Engineer: The target is a carboxymuconolactone decarboxylase-like domain-containing protein from unclassified Candidatus Rokubacteria: MTYGPVEGLVLRYAEQLTTRAAVDDALHAELGRHLSDREIVELAATIATANFTNRINGALAIEPER

The starting binder is a nanobody, numbered sequentially along its chain: EVKLVESGGGLVQPGGSLRLSCAASGSISGFLFIGWYRQTPGKQRDLVADIIARITTKYGDSVKGRFTISRDNTKNTVYLQMNSLKPEDTAVYYCYGIDYDLRDYWGQGTQVTVSS

Predicted starting complex, target first:
């Protein structure tokens, strides 16, 4: 399965941000050739929101009331 | 577990139109990518169109200007409007997504046949 060039960059961006809370400057710059600055900020925000939700649910795992 | 279910495939004449639907069993906001790939026998699946992080859309070169991807968040459904269909568009069309945990999801596929 071969992703399109933009999709491949977005996947790497999501992986780095999720695992390291940071993204390589070179990767950020390459993505900037395909997405505007605003689009990249929005992409990073959506990834971070998903990470935030997952971390909170994992850290504060709450069983449903019976 | 989110499931993706395609509908709307069928037989259509060249020049015609068809709209495919992909219903998700959960929120489509949970997808980093969601969209459509297609496959002809003996070939790899090729990107038709996707929505990236609800920000932007991308299209395969052969469908630009003829196909439009869209979504309805209230119905958790992604649509592919296919216009000016050609025999070369004949394929099995798969709904496809990757969530923010980078897990793949594939629908069962729906056959589109463009023939006189």
């Amino acid at each position: 399965m071969t992703y399109g060039p933009v999709e491949g960059l977005v996947l790497r961006y999501a992986e780095q941000l999720t695992t390291r809370a940071a993204v390589d400057d070179a990767l950020h710059a390459e993505l900037g050739r395909h997405l505007s600055d605003r689009e990249i900020v929005e992409l990073a925000a959506t990834i971070a929101t998903a990470n935030f939700t997952n971390r909170i649910n994992g850290a504060l795992a709450i069983e449903p009331e019976r | 577990e989110v499931k993706l279910v395609e509908s709307g495939g069928g037989l259509v004449q060249p020049g015609g139109s068809l709209r495919l639907s992909c219903a998700a069993s959960g929120s489509i906001s949970g997808f980093l990518f969601i969209g459509w790939y297609r496959q002809t026998p003996g070939k790899q699946r090729d990107l038709v169109a996707d929505i990236i992080a609800r920000i932007t859309t991308k299209y395969g070169d052969s469908v630009k200007g003829r196909f439009t991807i869209s979504r309805d968040n209230t119905k958790n459904t992604v649509y592919l409007q296919m216009n000016s269909l050609k025999p070369e568009d004949t394929a099995v069309y798969y709904c496809y997504g990757i969530d923010y945990d980078l897990r793949d999801y594939w629908g069962q596929g729906t056959q589109v046949t463009v023939s006189s």

All structures and binding effects here are computed, not measured.

Is the binder mutation I52V expected to increase affinity for the target?

Analyst: No change is expected, so the starting design remains the incumbent. In CDR2, I52 touches target E7 and V10. Valine, one carbon smaller, keeps only V10, while binder L32 gains target A14, which may compensate.

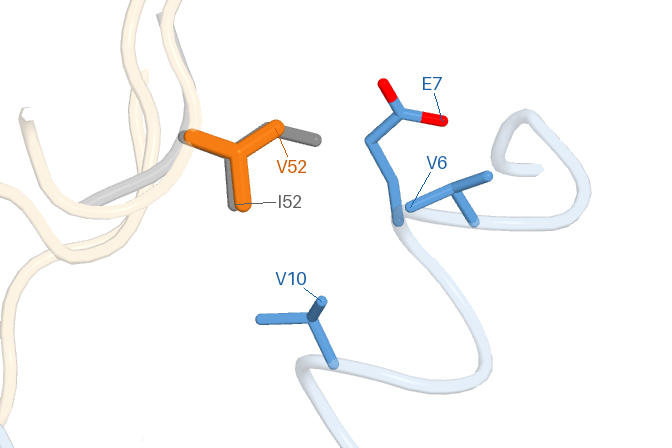
I52V beside target V6, E7 and V10, with the old side chain gray, the new one orange and target residues blue. These views use one predicted model apiece and draw its polar contacts as dashes; only those that persist from model to model count as bonds in the text.

Engineer: Does the I55Y mutant represent an improvement in binding?

Analyst: No, a predicted regression. I55 in CDR2 rests against target E39, E42 and L43. Tyrosine may be too bulky there, but the mutant has no reliable structure to confirm that.

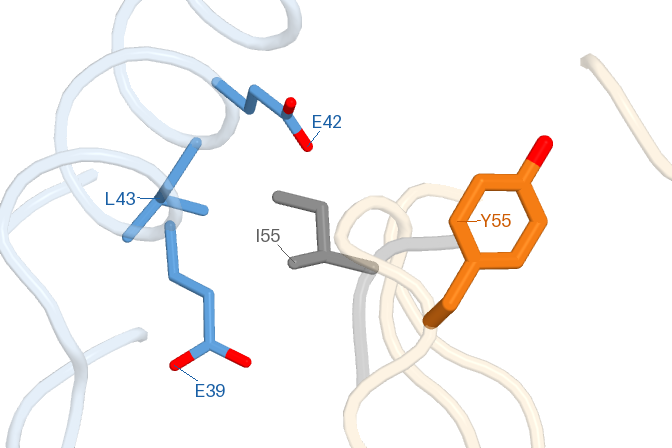
I55Y laid onto the earlier pose, near target E39, E42 and L43.

Engineer: Relative to the incumbent, would F33I raise or lower binding?

Analyst: Raise it, by prediction, so F33I is carried forward. The CDR1 phenylalanine touches target E7, V10 and L11. Isoleucine keeps E7 and L11, and binder T56 gains a hydrogen bond to target E39. A smaller hydrophobic group may let the binder settle better against the helix.

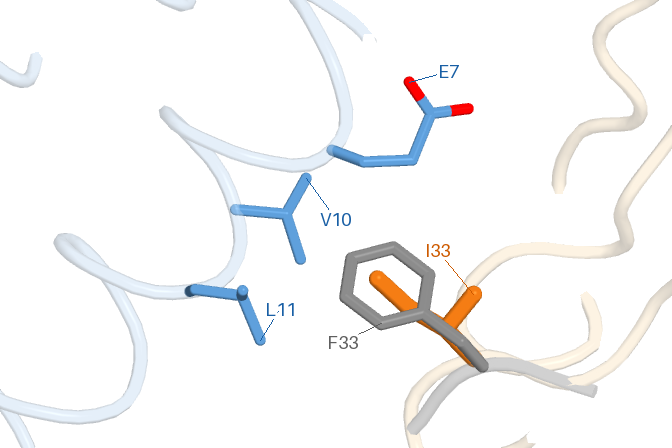
F33I beside target E7, V10 and L11.

Engineer: Will A53I with D101G let the binder engage more strongly?

Analyst: No, less strongly in the model. Isoleucine firms up alanine's marginal contact with target L43 and T46, but glycine removes a CDR3 hydrogen bond to target N54 and may loosen the loop. Either mutation could be responsible.

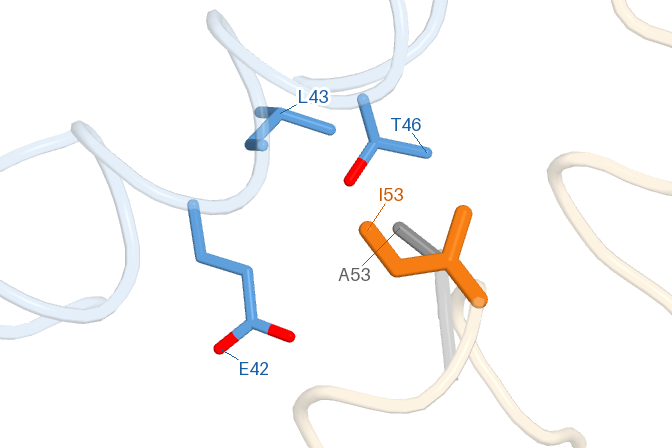
A53I beside target E42, L43 and T46.

Engineer: Does Y100N improve binding?

Analyst: No, it is predicted to make binding worse. Y100 in CDR3 lies across target T46, I47 and A50 and hydrogen-bonds to T46. The mutant's placement is uncertain, but small, polar asparagine probably covers this largely nonpolar patch poorly.

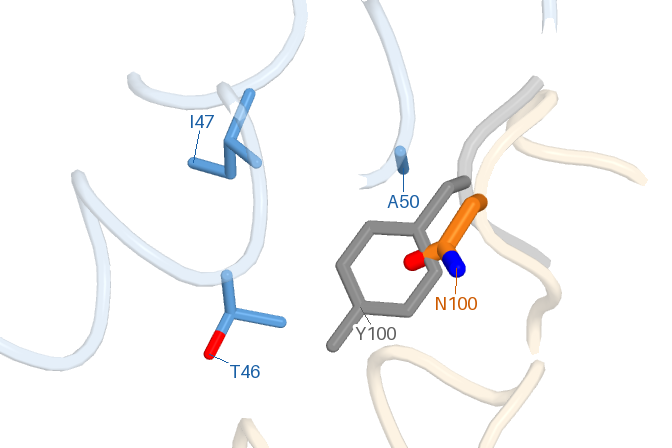
Y100N beside target T46, I47 and A50.

Engineer: Is K58R expected to increase affinity?

Analyst: No change is expected, and lysine stays. Arginine keeps the contact with target V6 and adds a salt bridge to target E7, while binder I55 loses target L43. That loss, or the cost of pulling charges from water, may cancel the gain.

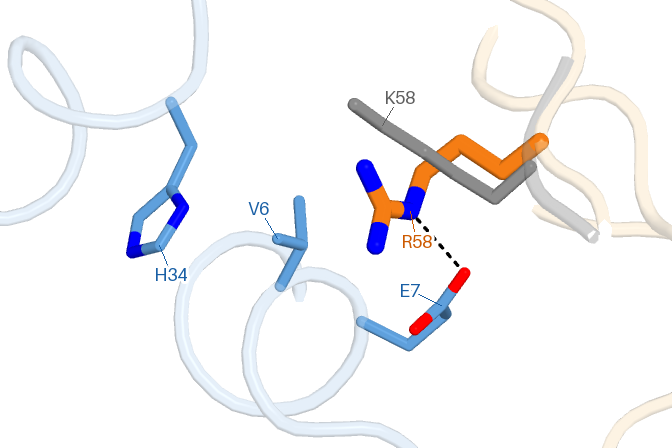
K58R beside target V6, E7 and H34.

Engineer: Does the mutant with T56I and K58L represent an improvement?

Analyst: Yes, a large predicted improvement, and both join F33I in the incumbent. I56 still touches target L35 and trades threonine's hydrogen bond to target E39 for packing against it. L58 meets target V6 as lysine does, but without the charge. Elsewhere, binder Y37 gains a hydrogen bond to the target's G4 backbone and binder A53 settles against target L43, while binder I55 leaves E39 and L43. Nonpolar partners plausibly suit V6 and L35 better, though neither mutation can be credited alone.

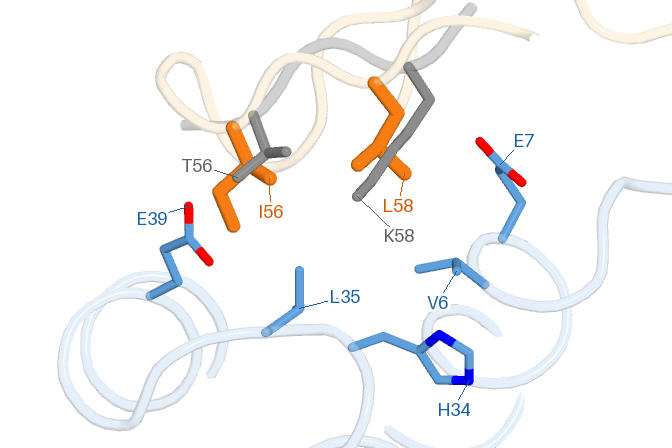
T56I and K58L beside target V6, E7, H34, L35 and E39.

Engineer: Relative to that incumbent, would I33V raise or lower binding?

Analyst: The prediction is lower. Isoleucine sits against target E7 and L11, whereas valine only grazes E7 and V10. Although binder A53 gains target T46, valine seems too short to keep the hydrophobic contact with L11.

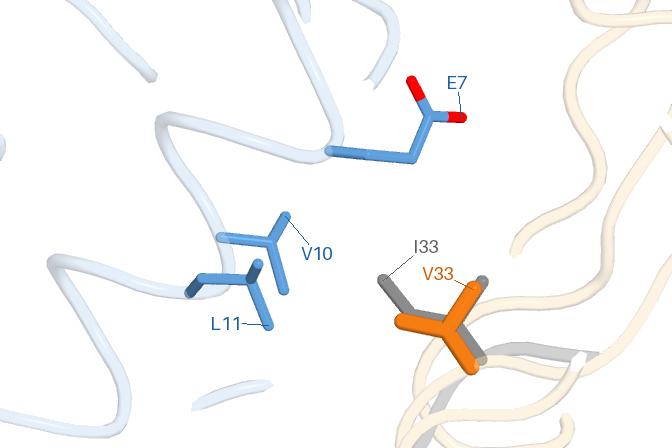
I33V beside target E7, V10 and L11.

Engineer: Will I52E let the binder engage more strongly?

Analyst: No, far weaker binding is predicted, with no dependable pose. I52 contacts target V10. Glutamate would presumably put a charge against that nonpolar side chain, near target E7 and binder D50, both already negative.

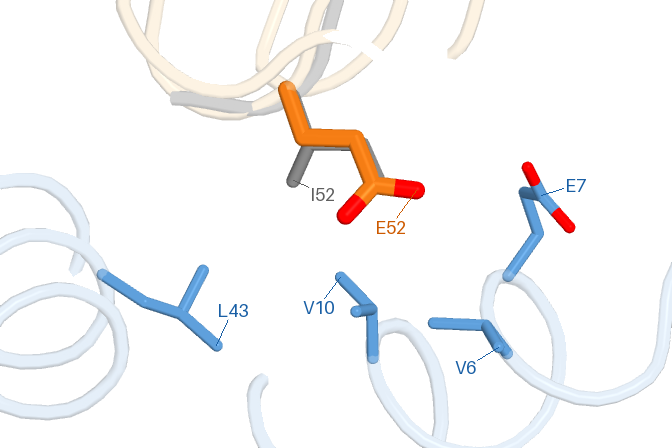
I52E laid onto the earlier pose, near target V6, E7, V10 and L43.

Engineer: Does I55P improve binding?

Analyst: No, computed binding is far worse. I55 now leans on target E42, and the mutant cannot be placed reliably. Proline restricts the backbone and lacks an amide hydrogen, so it may distort CDR2.

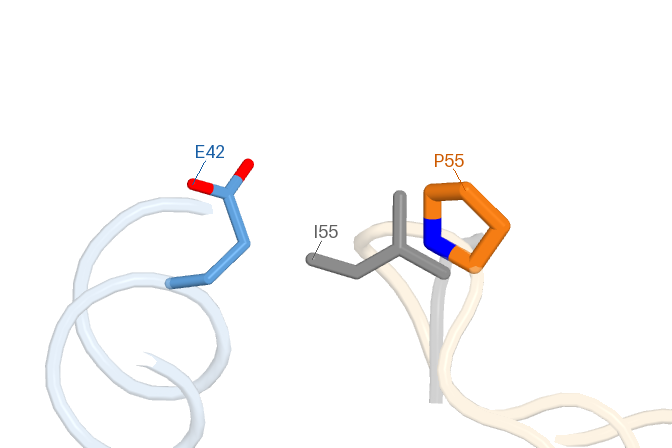
I55P laid onto the earlier pose, near target E42.

Engineer: Is R54V expected to increase affinity?

Analyst: No change is expected, so arginine stays. It only brushes target T46, and valine makes no lasting contact. T46 gains binder A53 but loses its hydrogen bond with binder Y100. Position 54 appears to contribute little here.

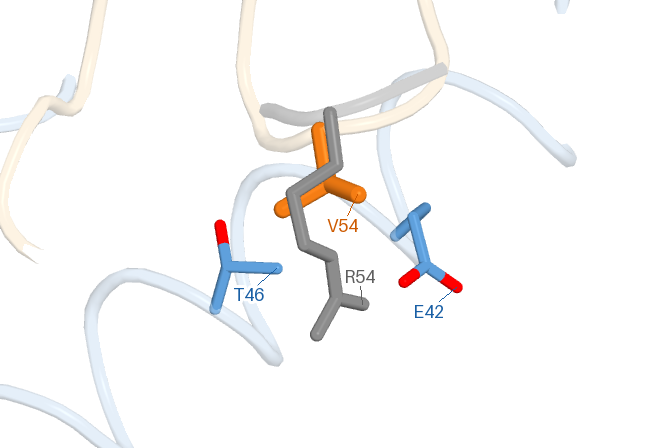
R54V beside target E42 and T46.

Engineer: Does the L102D mutant represent an improvement?

Analyst: No, a modelled regression. L102 in CDR3 lies against target E15, while aspartate merely skims target L11. Lost packing and repulsion from E15 are plausible causes. The shifts around target T46 match those in the neutral R54V mutant, so they probably matter less.

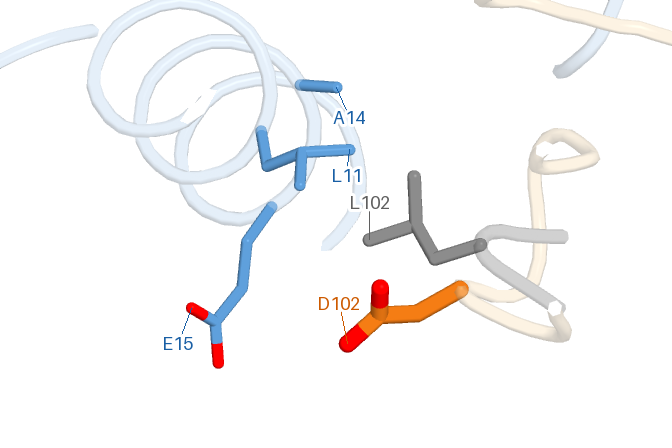
L102D beside target L11, A14 and E15.

Engineer: Relative to the incumbent, would Y100F raise or lower binding?

Analyst: It is predicted to raise it, and Y100F is kept. The ring still covers target T46, I47 and A50, and binder A53 gains T46. The hydroxyl's hydrogen bond to T46 disappears, suggesting that the ring is what this patch rewards.

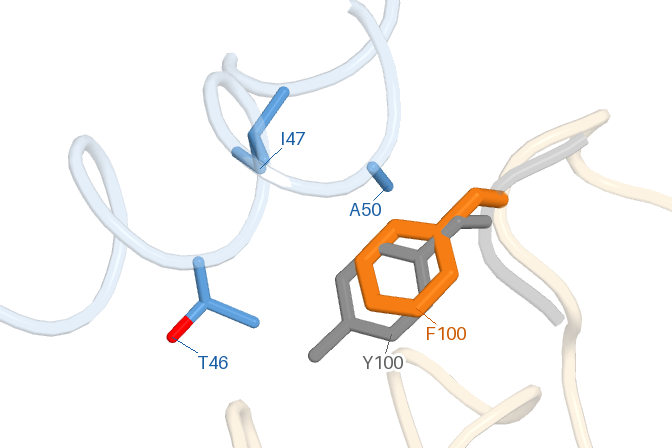
Y100F beside target T46, I47 and A50.

Engineer: Will I55K let the binder engage more strongly?

Analyst: No, far less strongly in the model. The pose shifts, and residue 55 leaves target E42 to form a salt bridge with target E15. That bridge belongs to a different, apparently poorer arrangement.

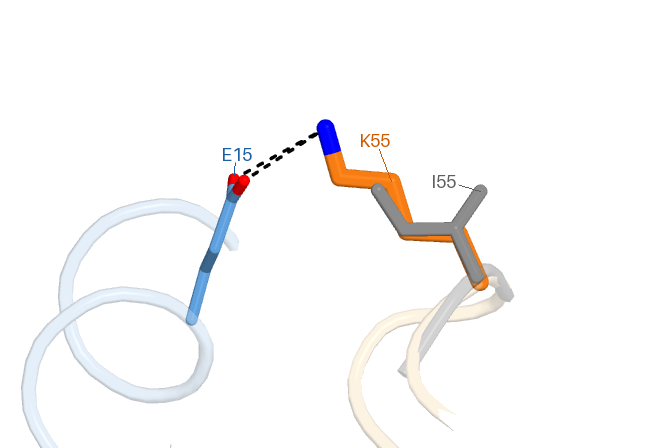
I55K near target E15, with the old binder laid onto the new pose.

Engineer: Does A53L with F100L improve binding?

Analyst: No, predicted binding is far worse. L53 adds target E42 to alanine's contacts with L43 and T46, while L100 keeps target T46 and A50 but loses I47. Binder I33 also loses target V10, although binder D101 gains a hydrogen bond to target N54 and binder L102 reaches target A14. Crowding at 53 or losing the ring at 100 could outweigh those additions.

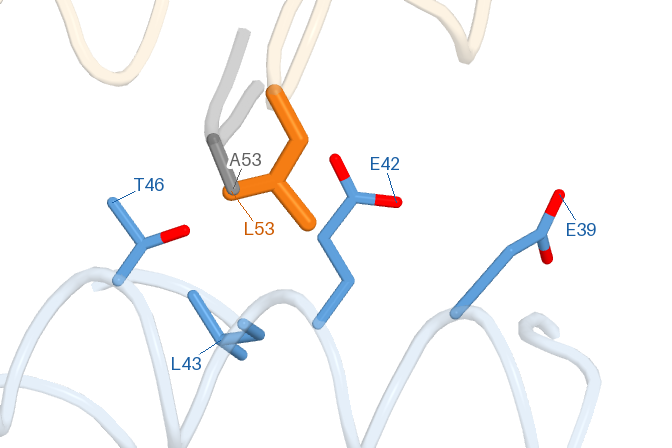
A53L beside target E39, E42, L43 and T46.

Engineer: Is A53L with I98M expected to increase affinity?

Analyst: No, a large decrease is expected. In the incumbent, A53 fits against target L43 and T46, and I98 against target Y3 and L11. The mutant has no trustworthy pose, so contacts cannot explain the drop. Every mutant enlarging residue 53 fares worse, but each carries a second mutation.

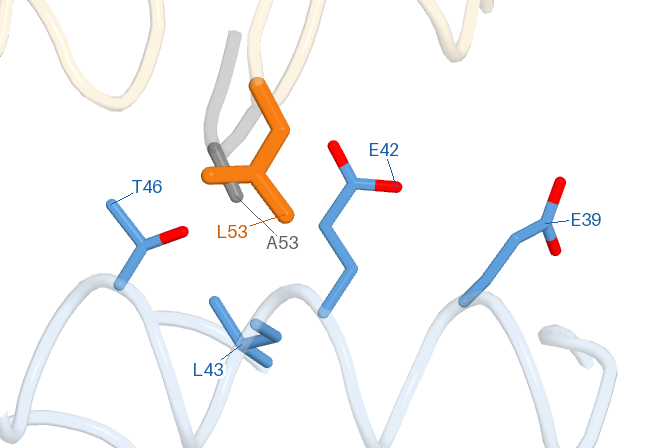
A53L near target E39, E42, L43 and T46.

Engineer: Which design is best overall?

Analyst: The one carrying F33I, T56I, K58L and Y100F, which has a confidently modelled interface and far better predicted binding than the start: EVKLVESGGGLVQPGGSLRLSCAASGSISGFLIIGWYRQTPGKQRDLVADIIARIITLYGDSVKGRFTISRDNTKNTVYLQMNSLKPEDTAVYYCYGIDFDLRDYWGQGTQVTVSS

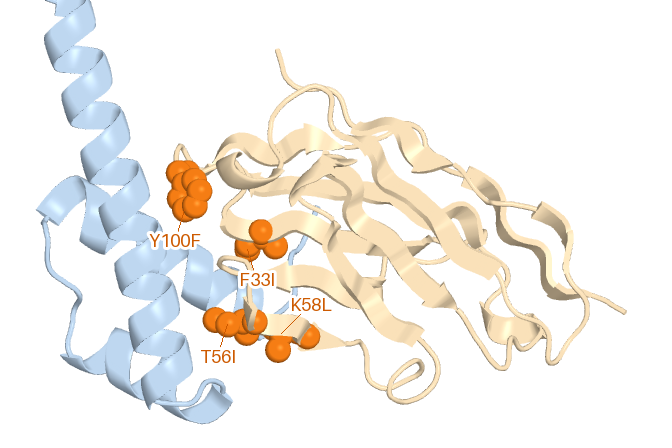
The final complex, with the target pale blue, the binder pale orange and side chains that differ from the start as orange spheres.

Engineer: What does this target want from a binder?

Analyst: The predictions favor nonpolar side chains sized to its helical surface. Isoleucine at 33 suits target E7, V10 and L11 better than phenylalanine or valine. Isoleucine or valine at 52 serves target V10. Binder I56 and L58, as a pair, cover target L35 and V6, and phenylalanine at 100 spans target T46, I47 and A50.

They also favor keeping binder I55 against target E42 and binder L102 against target E15. More tentatively, they support retaining the binder's small A53, along with I98 and D101.

They disfavor acidic residues at binder positions 52 and 102, asparagine at 100, and tyrosine, proline or lysine at 55. Despite the target's many glutamates, neither mutant that adds a salt bridge improves predicted binding.